The binder covered a largely helical surface of its target, an AAA domain-containing protein from Nitrosomonas communis. Leucine, alanine and phenylalanine side chains formed a hydrophobic stretch there, bordered by a histidine and by acidic and basic residues. The binder, a 64-residue miniprotein, laid a beta sheet and its adjoining loops across these helices. All structures and binding outcomes described here came from computational prediction, not from measurement.

Target sequence: MKRLILVVGRSGQGKSYLARFLSFGHSFAALSVDEVYLDFVRTHCPMLYFDALNLYISPHYHAILKNRDHSMTHLGRDFVHEWLRYLATKILGLISLHDNVVVEGCLLDHCANEFQSAMASFGQVFVVSVVKQRYFLNDHELSMESVATLGLGMQEGV

Starting binder: MSKTLEEVIKAYESKGYTVEVLDDGNKLRAKDKDGKTLFIFRVVVDKGNTPEVNWVAFKDSDDF

Each variant was made from the best design so far, the incumbent, and compared with it. The first, Val45Thr, came out level with the starting design in the prediction. The binder's valine, on its third strand, had rested against the target's Leu92. The similarly shaped threonine kept that contact and added Gly93, while binder Val56 reached target Phe122. The site seemed to tolerate a hydroxyl without rewarding it, and valine stayed.

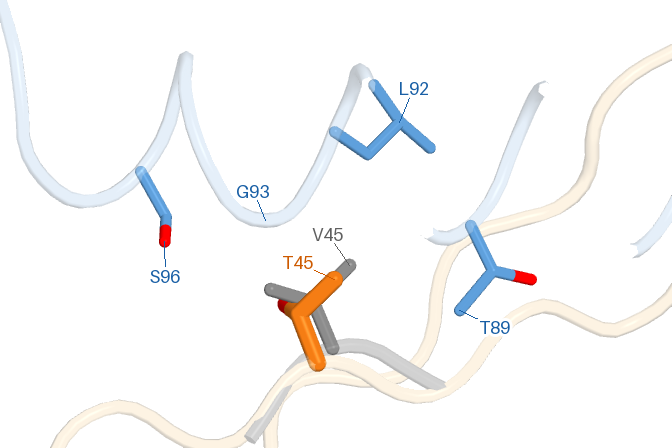
Val45Thr near target Thr89, Leu92, Gly93 and Ser96, with the old side chain in gray, the new one in orange and target residues in blue. In every panel, a dashed line is a polar contact in that particular model; the text counts only contacts that most of the models share.

Lys47Ser also made no real difference to the score. This loop position traded contact with the target's Ser96 for Leu97, and binder Phe58 lost touch with target Glu114. The long, charged side chain appeared dispensable, but shortening it offered no advantage, so the incumbent stood.

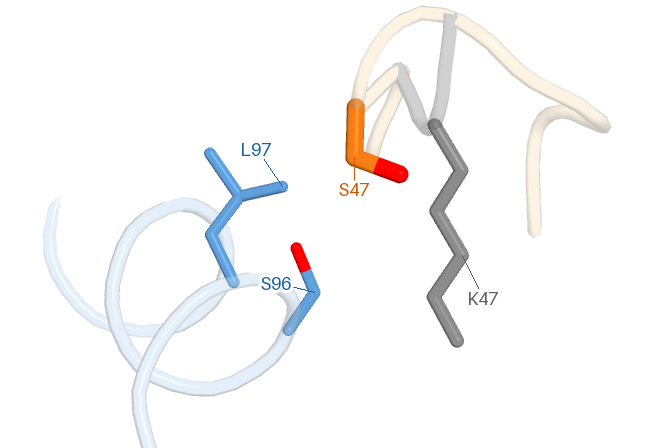
Lys47Ser beside target Ser96 and Leu97.

Asp63Phe was expected to be a stronger binder. The aspartate, in the binder's C-terminal tail, had only grazed the target from Asn67 to His70. Phenylalanine settled against Cys111 instead, and binder Val56 gained contact with target Phe122. Exchanging a loosely placed charge for a ring that could bury nonpolar surface probably helped anchor the tail. This variant became the incumbent.

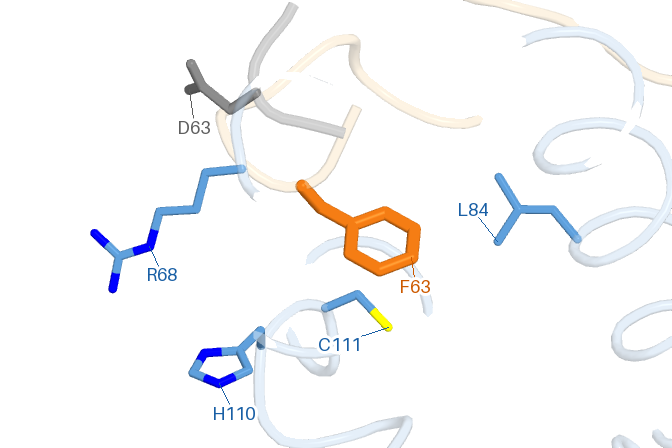
Asp63Phe, with the old binder overlaid on the new pose, and target Arg68, Leu84, His110 and Cys111.

Lys47Tyr + Lys59Leu came out far behind in the prediction. Tyrosine only brushed the target's Ser96, where lysine had packed, and leucine on the fourth strand gave up a faint contact with Glu114. Binder Phe58 also slipped off target Leu84. Removing a positive charge near the glutamate may have mattered, but the two replacements could not be judged separately.

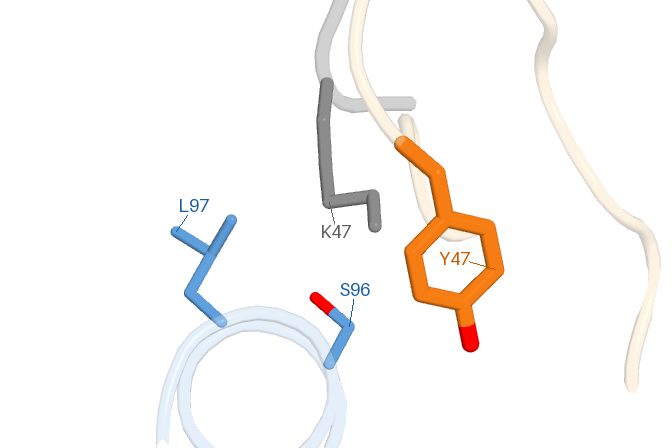
Lys47Tyr near target Ser96 and Leu97.

Ala57Lys was inferior by the score. Both side chains, on the fourth strand, made only glancing contact with the target's Ala118, but the neighbors shifted: binder Val56 lost Ala118 and Phe58 lost Leu84. The long lysine may have disturbed how the strand sat against the hydrophobic stretch. Alanine was retained.

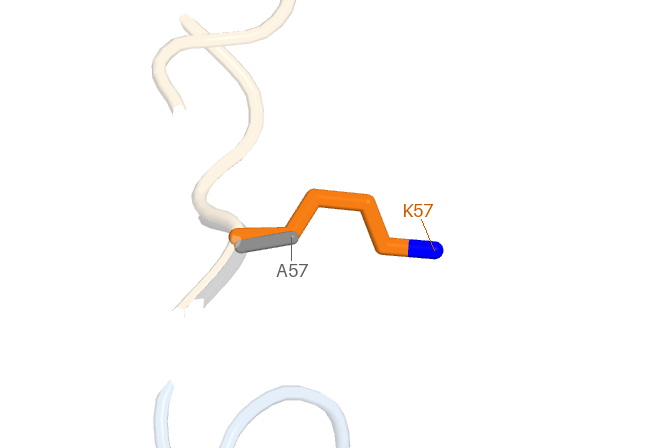
Ala57Lys, with no target residue close enough to be drawn.

Phe41Leu + Lys59Asn + Asp62Ser was expected to help. On the third strand, leucine covered the same target residues as phenylalanine: His81, Leu84 and Arg85. Asn59 formed a backbone hydrogen bond with the target's Glu114, and Ser62 both touched and hydrogen-bonded to that glutamate, where aspartate had made no lasting contact. Binder Arg42 regained a backbone hydrogen bond to target Arg85, although Phe64 lost Leu84.

A neutral hydroxyl should suit a glutamate better than another negative charge would, which offered a plausible explanation, though no single replacement could be credited. All three were carried forward.

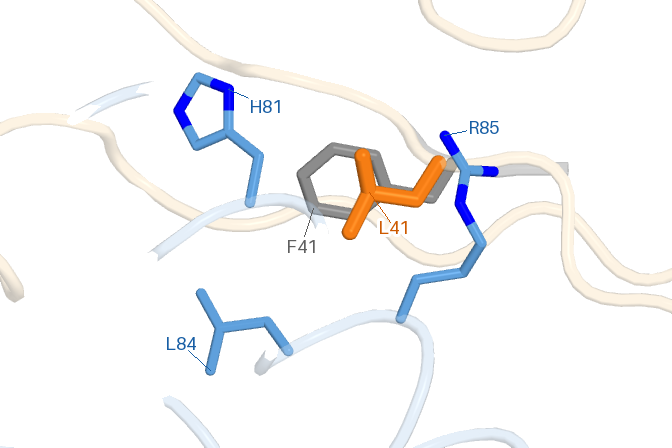
Phe41Leu against target His81, Leu84 and Arg85.

With Phe64Tyr, the design was expected to be a much weaker binder. The binder's last residue had lain against the target's Val80, and with tyrosine the complex could no longer be placed reliably. The only addition was a hydroxyl, suggesting that the site lacked either room or a partner for a polar tip on the ring.

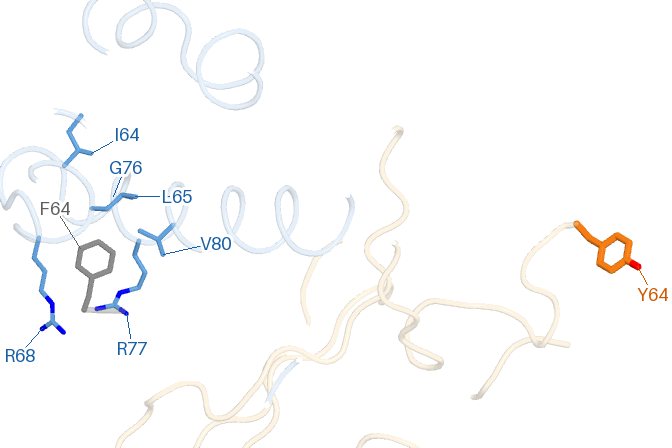
Phe64Tyr overlaid on the incumbent's pose, near target Leu65, Arg68, Arg77 and Val80.

Asn59Ile + Phe64Tyr was far inferior by the score, again with an uncertain binding mode. Asn59 had made the backbone hydrogen bond to the target's Glu114, and Phe64 had covered Val80. Since the tyrosine had caused a large drop by itself, little could be learned about isoleucine, except that it did not compensate.

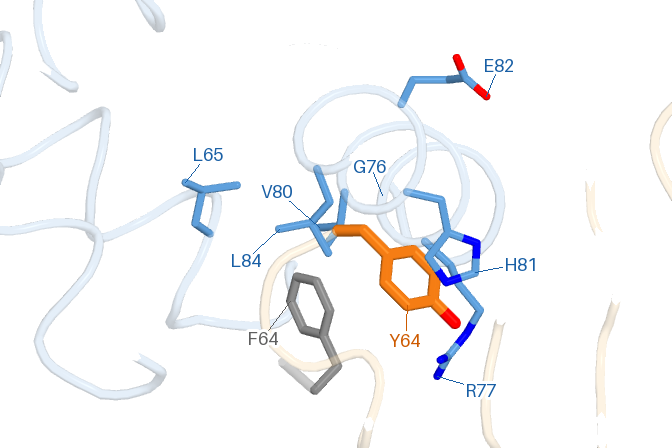
Phe64Tyr overlaid on the incumbent's pose, near target Arg77, Val80, His81 and Leu84.

Lys27Met + Phe39Tyr + Phe58Tyr fell far behind in the prediction, which found no dependable arrangement of the two proteins. Lys27, on the second strand, had formed a salt bridge with the target's Asp78 and a hydrogen bond with His81, neither of which methionine could reproduce. Phe39 had covered His81 and Leu84, and Phe58 had covered Leu84, Phe115 and Ala118. The lost charge or either added hydroxyl could have been responsible.

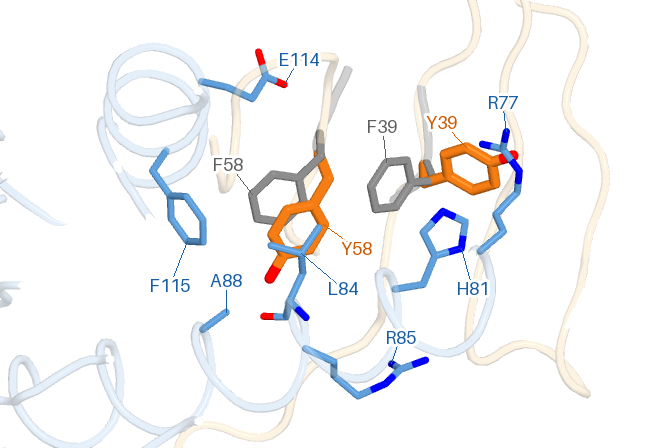
Phe58Tyr and Phe39Tyr overlaid on the incumbent's pose, with target His81, Leu84, Glu114, Phe115 and Ala118.

Lys27His + Phe63Asn was expected to hurt badly, and its position on the target was uncertain. Histidine, shorter than lysine and mostly neutral, was a poor candidate for the salt bridge to the target's Asp78. The small, polar asparagine replaced a ring that by then touched Val80, Leu84, Cys111 and Glu114. Either loss might have loosened the complex.

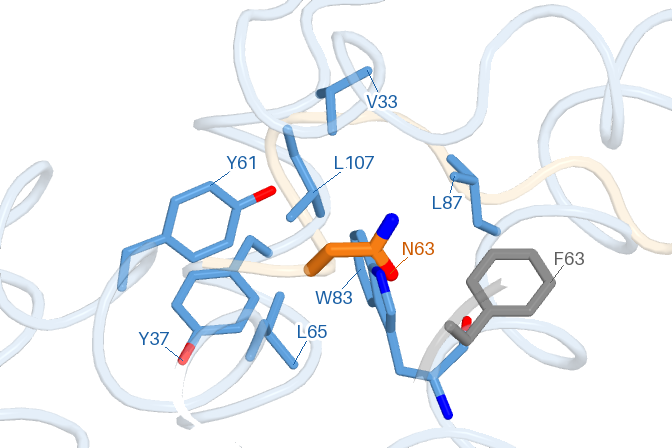
Phe63Asn overlaid on the incumbent's pose, with target Tyr61, Leu65, Trp83 and Leu87.

Ile9Val + Lys27Arg came out ahead in the prediction. Position 9, in the binder's helix, made no steady contact with the target before or after. Arginine kept the salt bridge to Asp78 and the hydrogen bond to His81, and also packed against that histidine, while binder Val56 gained target Met119. Arginine's flat, charged end can lie against a ring, making it the likelier contributor, although an indirect effect of valine was not excluded. Both replacements entered the incumbent.

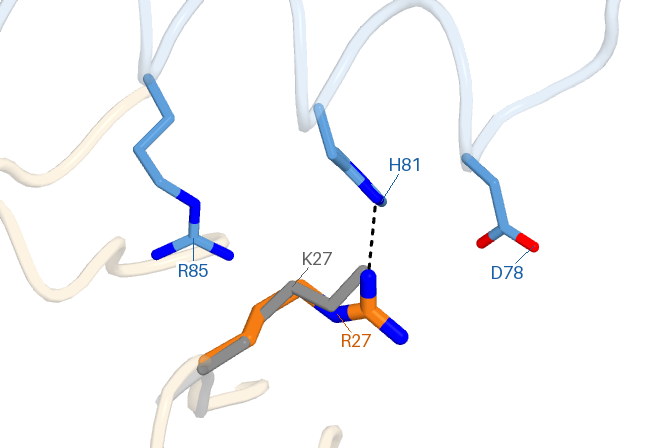
Lys27Arg with target Asp78, His81 and Arg85.

Lys47Ile + Phe58Trp was expected to bind much more weakly, and no trustworthy pose emerged. Lys47 had touched the target's Ser96, while Phe58, on the fourth strand, had fitted among Leu84, Phe115 and Ala118. Position 47 had tolerated serine earlier, so crowding by the larger tryptophan was a reasonable suspicion, but it was not tested alone.

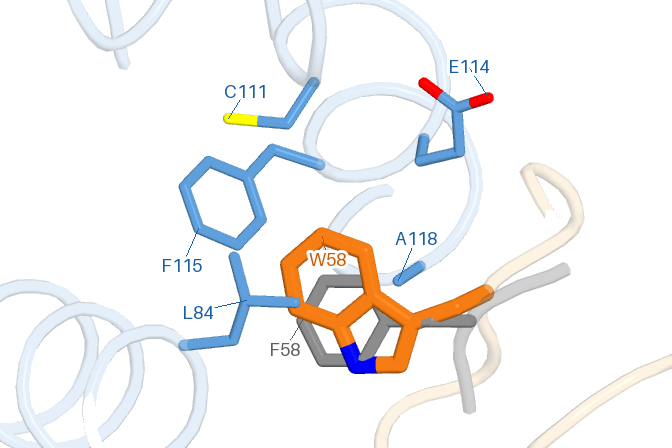
Phe58Trp among target Leu84, Cys111, Glu114, Phe115 and Ala118.

By the score, Phe39Val + Asp60Gln was markedly inferior. On the third strand, valine barely reached the target's His81 and missed Leu84, both of which phenylalanine had covered. In the tail, glutamine only skimmed Arg77, with which aspartate had formed a salt bridge. The variant thus gave up hydrophobic coverage and a charge pair together.

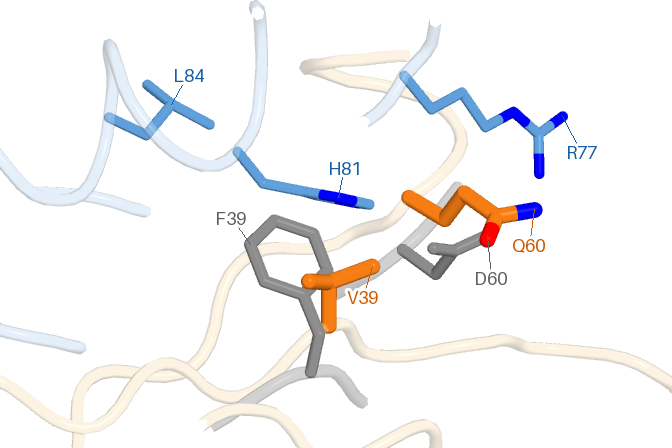
Phe39Val and Asp60Gln near target Arg77, His81 and Leu84.

Asp23Arg + Arg27Met + Phe64Met finished far behind in the prediction, without a convincing docked structure. Asp23, in a binder loop, had paired with the target's Arg85 despite the nearby negative charge of Glu82, so arginine there could have turned attraction into repulsion. Methionine at 27 removed the partner for Asp78, and methionine at 64 replaced a ring lying against Arg77, Val80 and His81. Their separate costs remained unknown.

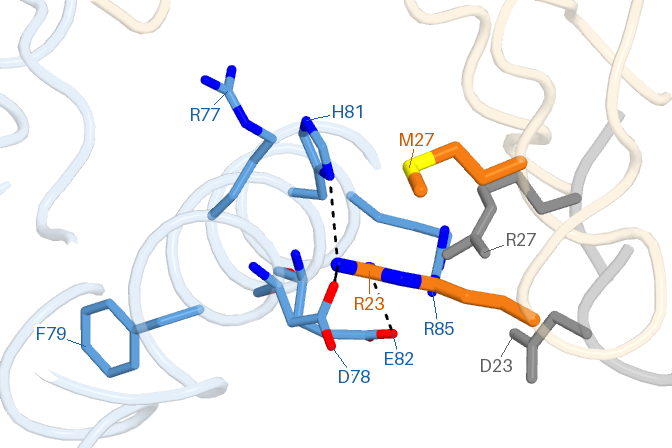
Asp23Arg and Arg27Met near target Asp78, His81, Glu82 and Arg85.

Val43Tyr + Val56Leu was expected to hurt considerably, and the binder's placement became unreliable. Val43, on the third strand, had sat against the target's Ala88 and Thr89, and Val56, on the fourth, against Ala118, Met119 and Phe122. Both replacements added bulk where sheet and helices already met closely, and may have pushed them apart.

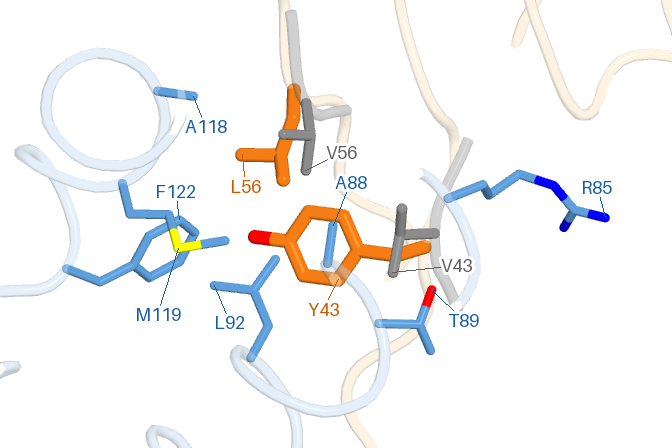
Val56Leu and Val43Tyr facing target Ala88, Thr89, Leu92, Ala118, Met119 and Phe122.

The prediction put Phe58Thr + Asp60Val + Phe63Leu far behind and left its binding mode unresolved. The variant shrank both rings that had packed between the target's Leu84 and the region from Cys111 to Ala118, and removed the charge facing Arg77. Poorer filling and the missing salt bridge were both plausible causes.

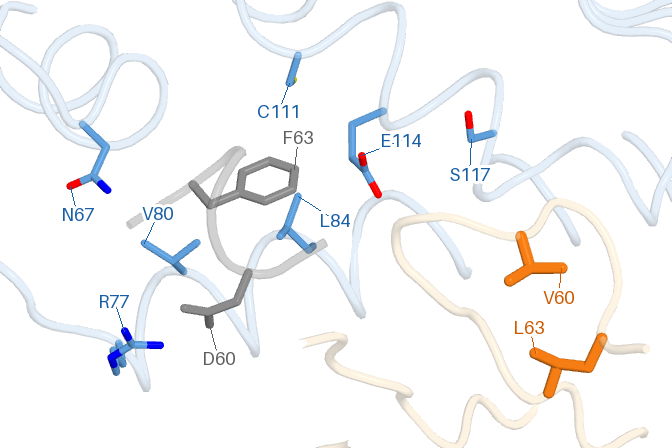
Phe63Leu and Asp60Val overlaid on the incumbent's pose, near target Arg77, Val80, Leu84, Cys111 and Glu114.

Arg27Leu + Ser62Asn was expected to be a far weaker binder, with no well-defined complex. Leucine could supply neither the salt bridge to the target's Asp78 nor the hydrogen bond to His81. Asparagine could still donate a hydrogen bond, but might not have fitted against Glu114 as serine had. Every variant without lysine or arginine at 27 fared poorly, though each carried other replacements too.

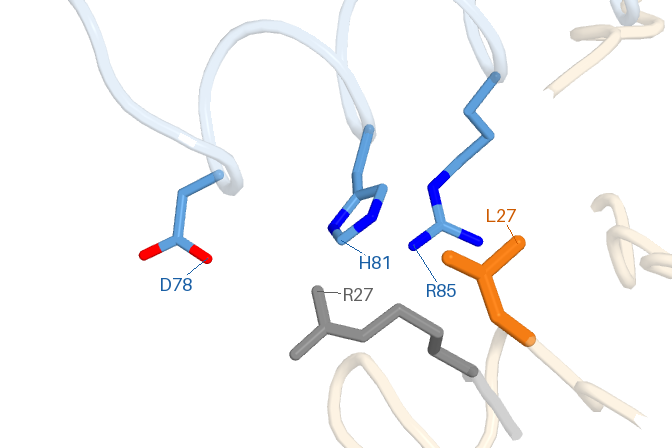
Arg27Leu overlaid on the incumbent's pose, with target Asp78, His81 and Arg85.

Asp60Gln alone was greatly inferior by the score and yielded no reliable pose. Neutral glutamine could not maintain the aspartate's salt bridge with the target's Arg77, a pairing that probably helped hold the tail in place. This replacement might therefore have been enough to explain the earlier drop with Phe39Val + Asp60Gln.

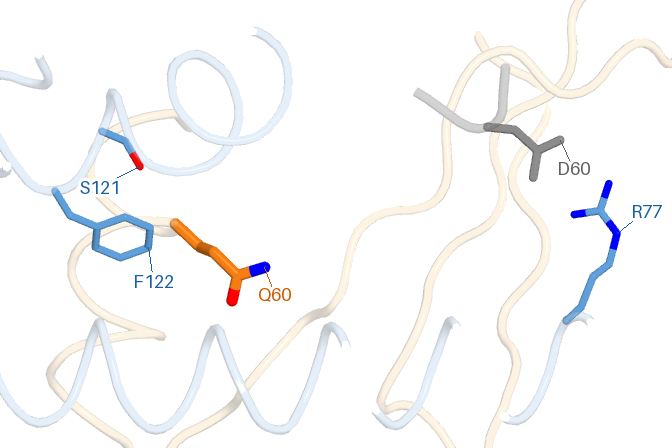
Asp60Gln overlaid on the incumbent's pose, with target Arg77, Ser121 and Phe122.

The best design overall carried Ile9Val + Lys27Arg + Phe41Leu + Lys59Asn + Asp62Ser + Asp63Phe. It came out far ahead of the starting binder in the prediction, and its interface was modelled with confidence.

Final binder: MSKTLEEVVKAYESKGYTVEVLDDGNRLRAKDKDGKTLFILRVVVDKGNTPEVNWVAFNDSSFF

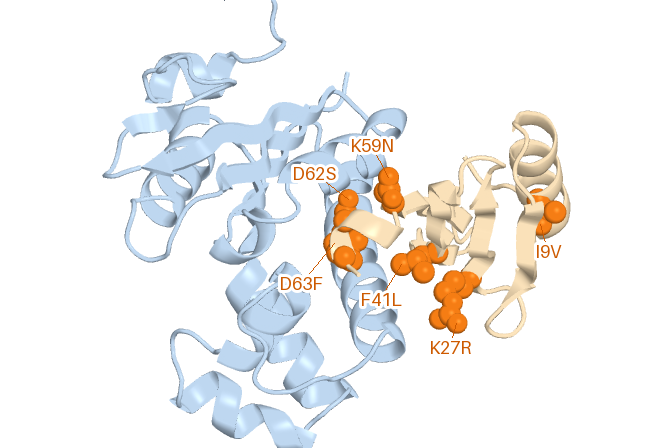
The final complex, with the target in pale blue, the binder in pale orange and side chains that differ from the start as orange spheres.

On this target, the predictions favored closely fitted nonpolar side chains over Val80, Leu84 and the surface from Cys111 to Phe122. The binder supplied phenylalanines at 39, 58, 63 and 64, leucine at 41, and compact valines at 43 and 56. Single replacements gave the clearest support to the rings at 63 and 64. Around that core, the predictions favored complementary polar groups: aspartate at binder position 60 for the target's Arg77, arginine at 27 for Asp78 and His81, and serine at 62, alongside Asn59, for Glu114. Binder Asp23 paired with target Arg85 in both the starting and final designs, while positions 45 and 47 tolerated threonine and serine without gain.

The predictions argued most directly against neutralizing position 60, adding a hydroxyl to the ring at 64, or putting lysine in place of the small alanine at 57. Less certainly, since the evidence came from combined replacements, they also discouraged removing the positive charge at 27, enlarging the valines at 43 and 56, or changing the size or polarity of the phenylalanines that covered the target's Leu84.